# Mutating a nanobody against the sulfur reduction protein DsrE

The binder covers a mixed patch of DsrE, a sulfur reduction protein from Pseudomonadota. Two strands and their neighboring loops offer backbone hydrogen-bonding groups, the surrounding helices supply aromatic and aliphatic side chains, and acidic residues are scattered throughout.

Target sequence: MILFILNNQPYDGSDKTYNALRLIKNVHQKGEEVNVFLMSDAVDLAREATQKPDFYDYDLVAMLKALYDDGADLKVCGTCMARCGINKNQPYFSDDVKGTMDILGDWTIAATKVVTF

Starting nanobody: QVQLVESGGGLVQAGGSLRLSCAASGRTISDYYVGWFRQAPGKERESVAAIRMRSGYAHYADSVKGRFTISRDNSKNTVYLQMNSLKPEDTAVYYCAAAQYTAFDYLPLWQYWGQGTQVTVSS

Backbone model:
């Protein structure tokens, strides 16, 4: 299993989140098991309130949802809900994605590779 | 609490087929991963296949890819393993397991386990 930890605000003026999602998709399509953990300001990526800005070409929330629906496992830091992102206290798009430090710890130990963005 | 009961094991000749079933009870497993694992005598338990019950996305060990198919029926709270082109090396006790989050090859994350069903493939 390859663990991806995302830390950066989506739509922060960089392609960091877009490039992370492209790599996750590519690795997943090669048959590798991928697990994605969102923490810090990256938790906005799992929020329905997060909107694509008009000048950006990619809907990053939709890209994440497509990976989740295609079988990539996704957890999002629960304690970050009130503390992180632009859309503080807005719900994650599903209750079953709520994650904990215990889940992140278990995934970190189980992973053959850990990649952070 | 989730309880898992395997069925469908038995004796089969090499090249033959078997279909295993894993029935879950105690609660609905629609938001769980369900996996099949096997253990041959004197060997460690290994991952065979797993399915995400919500989406139907499946993962397979390289040794069974193209021969085995995992499937689910959420209405029956049941998971199946169709095993085709069976080899003597497939002889093992087969276990069903369930988890809310997983790493396919990392057995400690699998929370609930069945009792196992014996599969024997004769040459």
């Amino acid at each position: 299993m390859i663990l991806f930890i995302l830390n950066n605000q989506p739509y922060d003026g960089s392609d960091k989140t877009y490039n992370a999602l492209r790599l996750i998709k590519n690795v997943h399509q090669k048959g590798e098991e991928v697990n994605v953990f969102l923490m810090s300001d990256a938790v906005d990526l799992a929020r329905e309130a997060t909107q694509k800005p008009d000048f950006y070409d990619y809907d990053l929330v939709a890209m994440l949802k497509a990976l989740y629906d295609d079988g990539a496992d996704l957890k999002v830091c629960g304690t970050c809900m009130a503390r992180c992102g632009i859309n503080k206290n807005q719900p994650y798009f599903s209750d079953d994605v709520k994650g904990t430090m215990d889940i992140l710890g278990d995934w970190t130990i189980a992973a053959t590779k850990v990649v952070t963005f | 609490q989730v309880q898992l009961v395997e069925s469908g094991g038995g004796l089969v000749q090499a090249g033959g087929s078997l279909r295993l079933s894993c029935a879950a009870s105690g609660r609905t497993i629609s938001d769980y991963y369900v996996g099949w694992f096997r253990q041959a005598p004197g060997k460690e338990r290994e991952s065979v296949a797993a399915i995400r019950m919500r989406s139907g996305y499946a993962h397979y060990a390289d040794s069974v890819k193209g021969r085995f198919t995992i499937s689910r029926d959420n209405s029956k709270n049941t998971v199946y393993l169709q095993m085709n082109s069976l080899k003597p090396e497939d002889t093992a006790v087969y276990y069903c397991a369930a988890a809310q989050y997983t790493a396919f090859d990392y057995l400690p994350l699998w929370q609930y386990w069945g009792q196992g069903t014996q599969v024997t493939v004769s040459s």

Numbering runs sequentially along each chain, with no antibody scheme. All structures, and all gains, losses and ties in binding, are computed rather than measured. Each variant carries one mutation in the binder and is compared with the parent sequence, meaning the best design up to that point.

## Y57W

With Y57W, the binder is predicted to bind more strongly than the starting sequence. In CDR2, the tyrosine lies against target H28, D70 and G71. Tryptophan gives up D70, reaches E32 and E33, and adds a hydrogen bond to H28, while binder R52 shifts from target Y68 toward G71 and D73. The broader ring, with its NH donor, probably suits this polar surface better. Y57W is carried forward.

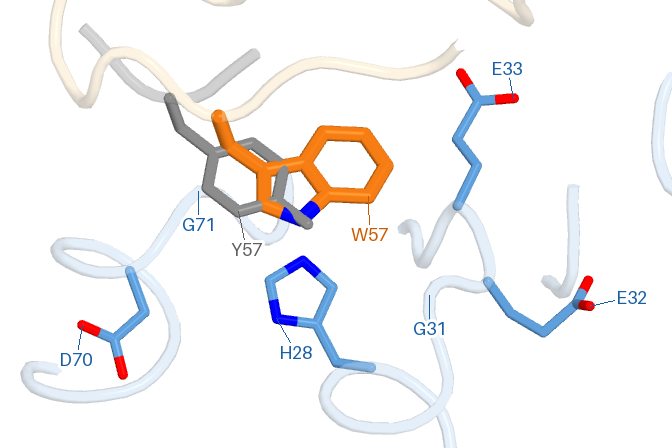
Y57W near target H28, E32, E33, D70 and G71, with the old side chain gray, the new one orange and target residues blue. Only one of the repeated predictions is pictured each time, with dashes for its possible hydrogen bonds; the text follows the consensus of the predictions, so the two can differ.

## Y33H

Predicted affinity for the Y33H variant goes up sharply. This CDR1 residue hydrogen-bonds to target D73 before and after, though histidine drops the tyrosine's packing there. Binder T102 regains a backbone hydrogen bond to target W107, and binder R52 loses contact with target G71. A compact donor may let the neighboring loops seat better, but the contacts hardly explain so large a gain. The parent sequence now carries Y57W+Y33H.

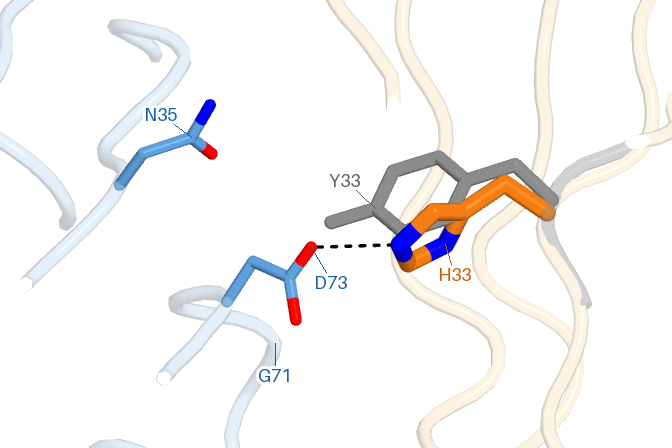
Y33H with target N35, G71 and D73.

## F104L

The model says F104L weakens the interface. Both residues at this CDR3 position make the same backbone hydrogen bond to target E33, so direct contacts don't explain the loss. The aromatic ring may help support the loop itself. F104 stays.

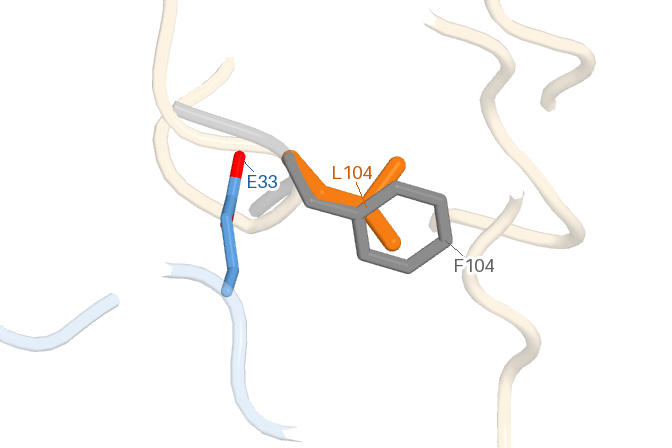
F104L beside target E33.

## S55G

The computed verdict on S55G is reduced binding. Serine and glycine alike only graze target D69, D70 and G71. Nearby in CDR2, however, binder R54 trades its salt bridge with target D69 for one with D96, and binder W57 loses contact with target G71. Glycine's flexibility may unsettle the loop, and the mutation is dropped.

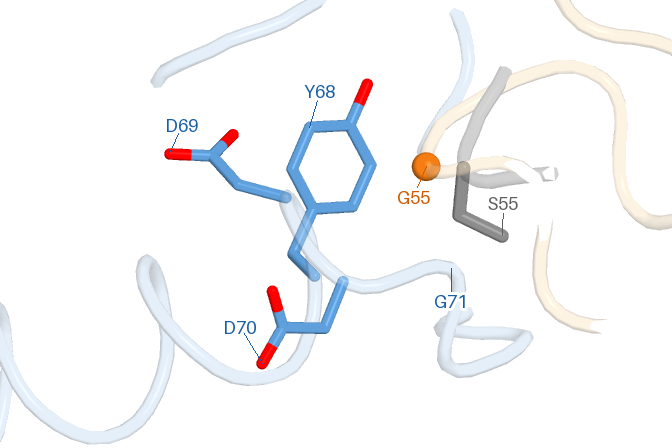
S55G alongside target Y68, D69, D70 and G71.

## T102H

Should T102H be adopted, the target is expected to be held much more weakly. Threonine in CDR3 makes backbone hydrogen bonds to target N35 and W107. Histidine keeps both, adds one to D73, and both packs against and hydrogen-bonds to E33, while binder A103 comes away from target M1. Despite the extra bonds, the ring may be too bulky here. T102 stays.

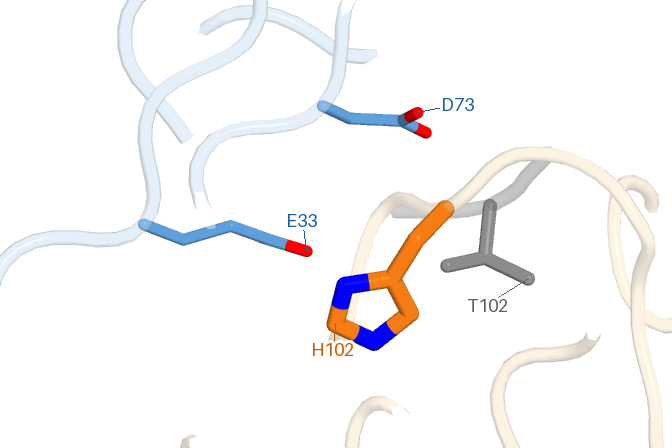
T102H with target E33 and D73.

## Y101V

The Y101V binder is predicted to bind far more weakly than the parent sequence. This CDR3 tyrosine rests on target I103, D106 and W107, all helical, and hydrogen-bonds to D106. Valine still touches I103 and W107 and picks up K75, but loses D106 entirely. Binder R54 also loses its bond to the backbone of target Y68. A short side chain apparently cannot span this patch, so tyrosine stays.

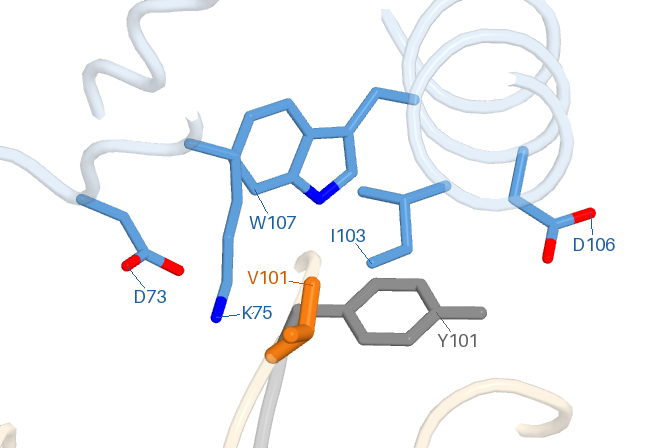
Y101V among target K75, I103, D106 and W107.

## Y101F

Predicted affinity for Y101F goes down. Phenylalanine keeps the packing on target I103 and W107, but without the hydroxyl, both the hydrogen bond and the packing with D106 disappear. The loss is milder than with valine, suggesting that ring and hydroxyl each contribute. The parent sequence stands.

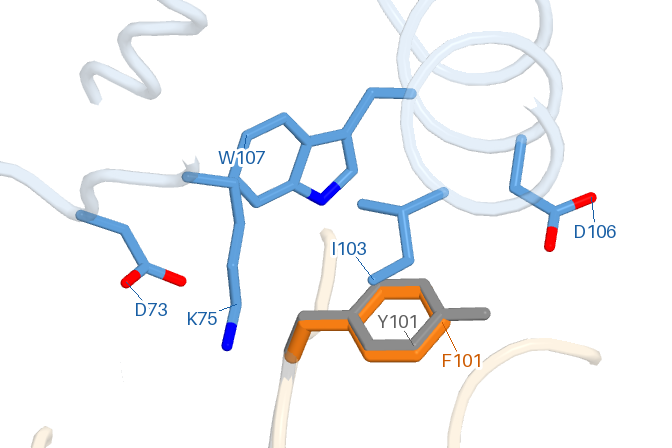
Y101F among target I103, D106 and W107.

## A103R

In the model, A103R greatly weakens the interface. The CDR3 alanine sits against target M1. Arginine keeps that contact, packs against A110 and hydrogen-bonds to its backbone. Meanwhile, binder T102 loses its bond to target W107, and binder Y106 leaves target I109. The long side chain seems to push its neighbors out of place, and it is not kept.

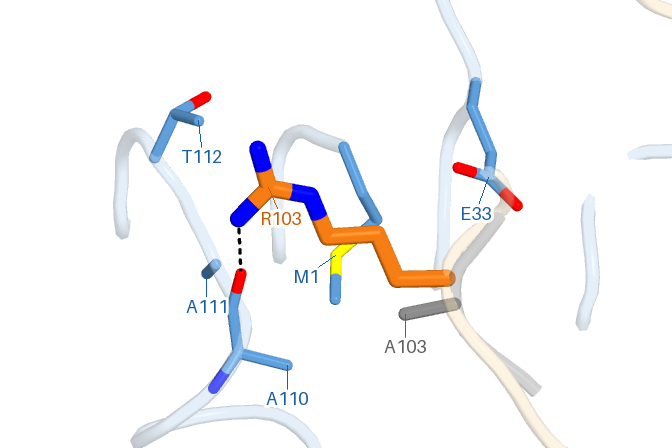
A103R near target M1, E33 and A110.

## W57H

The predicted verdict on W57H is sharply reduced binding. Of tryptophan's contacts with target H28, E32, E33 and G71, histidine retains only packing on H28. Binder R52 also loses its bonds to target E33, V34 and N35, turning to D96, while binder H59 picks up target E33. With tyrosine also trailing tryptophan, ring size looks important here. W57 stays.

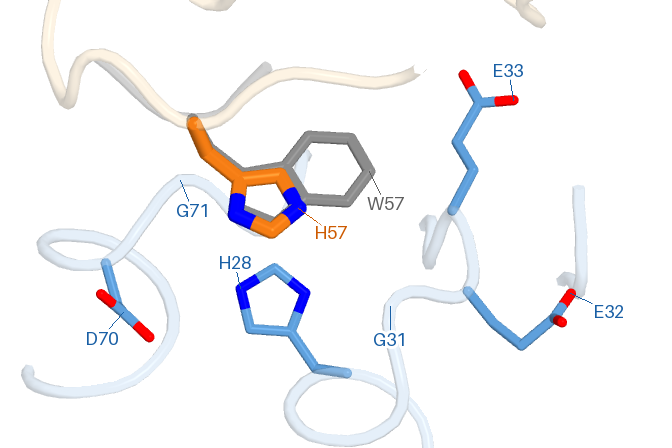
W57H near target H28, E32, E33 and G71.

## L109Y

With L109Y in place, the modelled hold on the target is much weaker. The CDR3 leucine leans on target D106. Tyrosine does too and adds a hydrogen bond, but binder T102 loses its backbone bonds to both N35 and W107 of the target. The larger residue probably displaces the loop, so leucine stays.

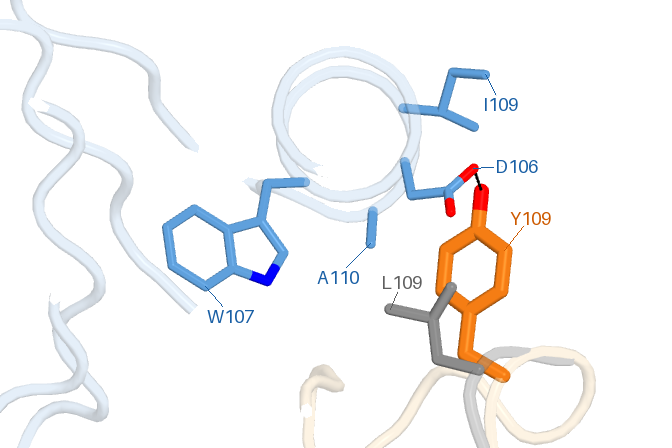
L109Y beside target D106, W107, I109 and A110.

## S55N

The S55N binder is predicted to bind more weakly than the parent sequence. Where serine only brushes target D69, D70 and G71, asparagine hydrogen-bonds to the backbone of Y68. The contacts offer no clear reason for the loss. Since glycine also fares worse, serine may simply suit the shape of CDR2, and it remains.

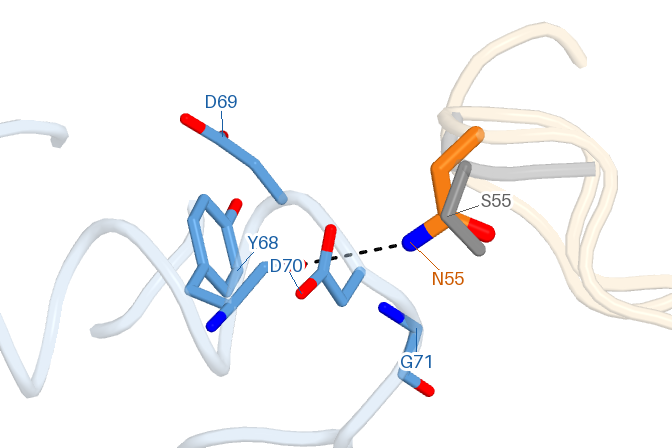
S55N alongside target Y68, D69, D70 and G71.

## F104H

Predicted affinity for F104H falls steeply. Phenylalanine makes its backbone bond to target E33, but the histidine variant cannot be placed on the target reliably, so its contacts are unknown. A smaller, polar ring may support CDR3 poorly. The mutation is dropped.

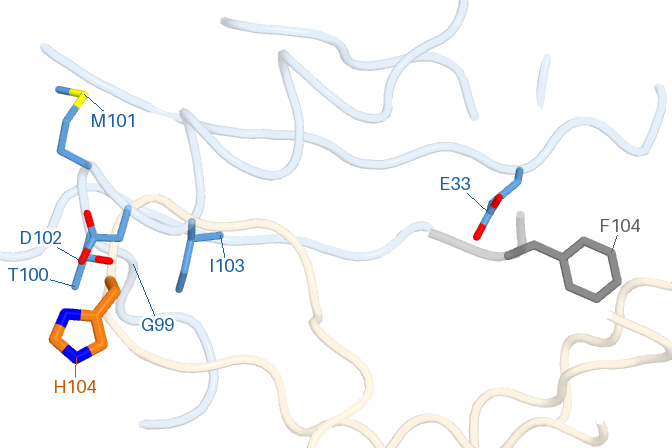
F104H laid onto the parent sequence's pose, with target E33, M101, D102 and I103.

## R52S

The model says R52S leaves the interface about as strong as before. This CDR2 arginine forms a salt bridge with target E33, hydrogen-bonds to N35 and the backbones of V34 and G71, and packs against D73. Serine makes no lasting contact, and binder R54 exchanges its salt bridge with target D69 for a bond to the A72 backbone. Perhaps arginine's bonds only repay the cost of immobilizing it and stripping away its water. With no gain, R52 stays.

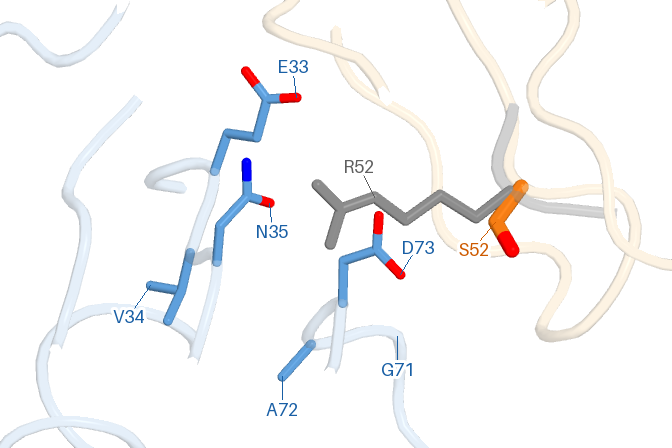
R52S with target E33, V34, N35, G71 and D73.

## Q100K

The computed verdict on Q100K is essentially unchanged binding. Glutamine and lysine at this CDR3 position both sit at the fringe of target D73 and K75. The added charge finds no partner, which likely explains the tie. Q100 stays.

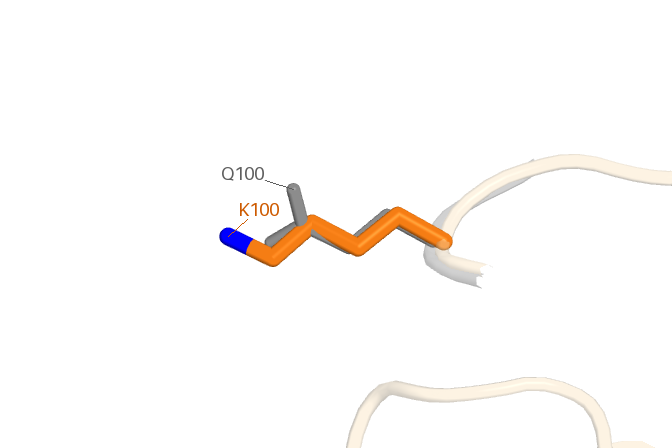
Q100K, with no target residue close enough to be drawn.

## F104N

Should F104N be adopted, the target is expected to be held far more weakly. As with histidine, no trustworthy pose emerges, so the fate of the backbone bond to target E33 is unknown. Both polar replacements fare worse than leucine, pointing to a need for hydrophobic bulk. F104 stays.

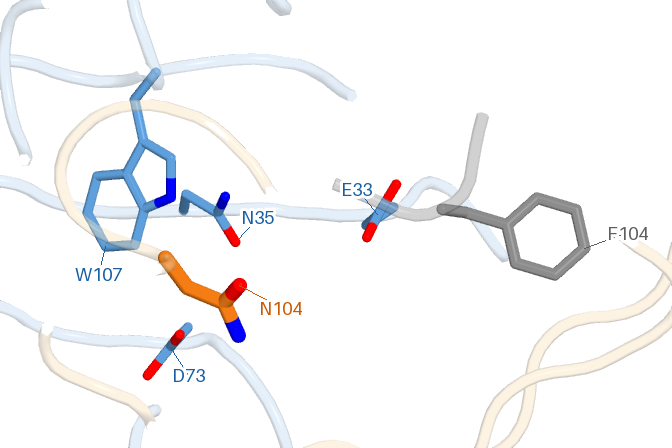
F104N laid onto the parent sequence's pose, with target E33, N35, D73 and W107.

## R54L

The R54L binder is predicted to bind more weakly than the parent sequence. In CDR2, arginine packs against target Y68, hydrogen-bonds to its side chain and backbone, and forms a salt bridge with D69. Leucine keeps only the packing, which seems insufficient beside an acidic residue. It is not carried forward.

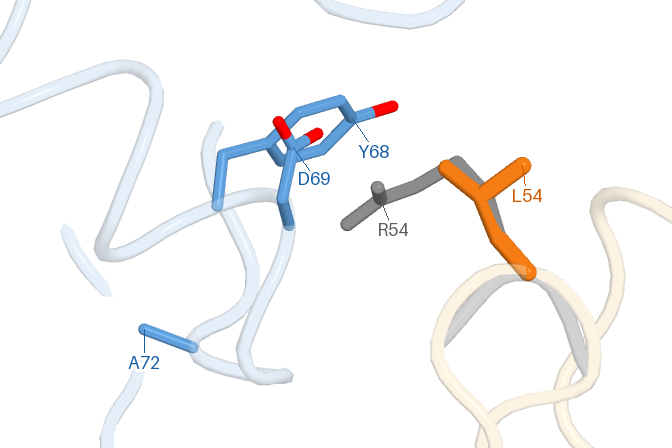
R54L next to target Y68, D69 and A72.

## Y106H

Predicted affinity for Y106H stays about the same. The CDR3 tyrosine covers target I109 and A110, whereas histidine reaches only A110. The I109 contact appears dispensable on its own. The parent sequence is unchanged.

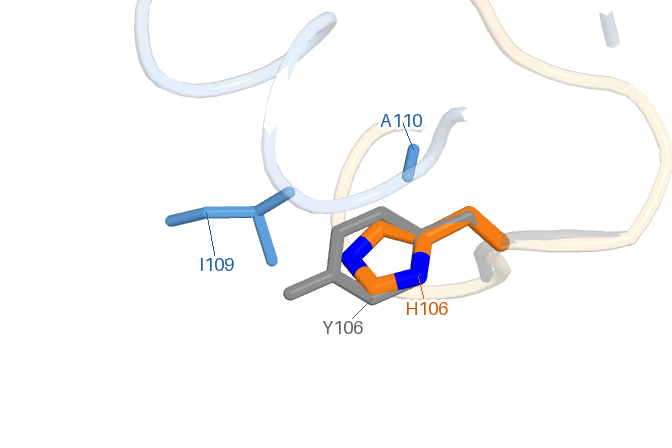
Y106H beside target I109 and A110.

## R54H

In the model, R54H leaves binding roughly intact. Histidine loses arginine's hydrogen bonds to target Y68 but still packs against it, and replaces the D69 salt bridge with a hydrogen bond. Set beside leucine, this suggests that a polar link to D69 is what counts. Without a gain, R54 stays.

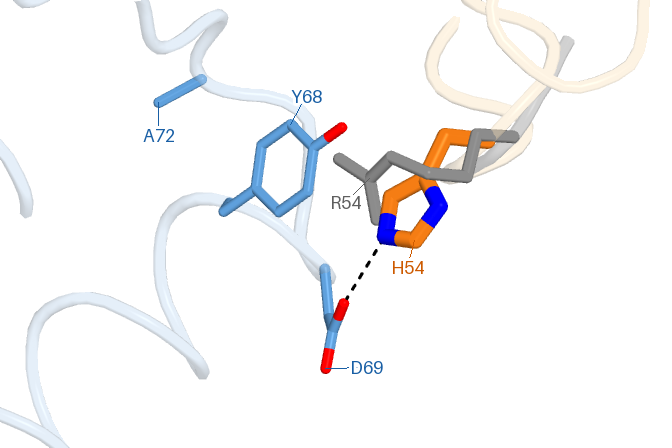
R54H next to target Y68, D69 and A72.

## The resulting design

The best design is Y57W+Y33H. It has a confidently modelled interface and is predicted to bind far more strongly than the starting nanobody.

Final sequence: QVQLVESGGGLVQAGGSLRLSCAASGRTISDYHVGWFRQAPGKERESVAAIRMRSGWAHYADSVKGRFTISRDNSKNTVYLQMNSLKPEDTAVYYCAAAQYTAFDYLPLWQYWGQGTQVTVSS

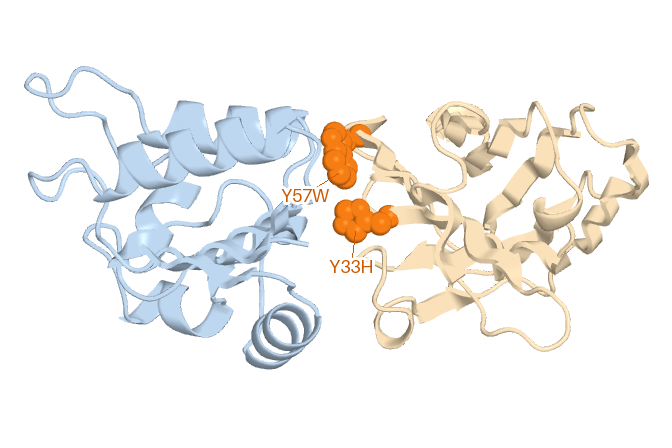
The whole final complex, with the target pale blue, the binder pale orange and the side chains changed from the start as orange spheres.

## What this target wants from a binder

In CDR1 and CDR2, the predictions favor a compact donor, histidine, at binder position 33 facing target D73, and a broad tryptophan at 57 across target H28, E32, E33 and G71. Position 54 does best with arginine or histidine, which pack against target Y68 while bonding to D69. Serine is preferred at 55.

In CDR3, they favor tyrosine at 101, with its ring on target I103 and W107 and its hydroxyl at D106. The modestly sized binder residues T102, A103 and L109 appear to keep the loop seated against target N35, W107, M1 and D106. Position 104 prefers phenylalanine, although its visible contact is through the backbone. Binder positions 52, 100 and 106 each tolerate the one replacement tried.

The predictions argue against shrinking 57 or 101, making 104 polar, making 54 purely hydrophobic, and enlarging 102, 103 or 109. All three enlargements add a hydrogen bond yet sharply lower predicted binding, so judge a new contact together with what the neighboring residues lose.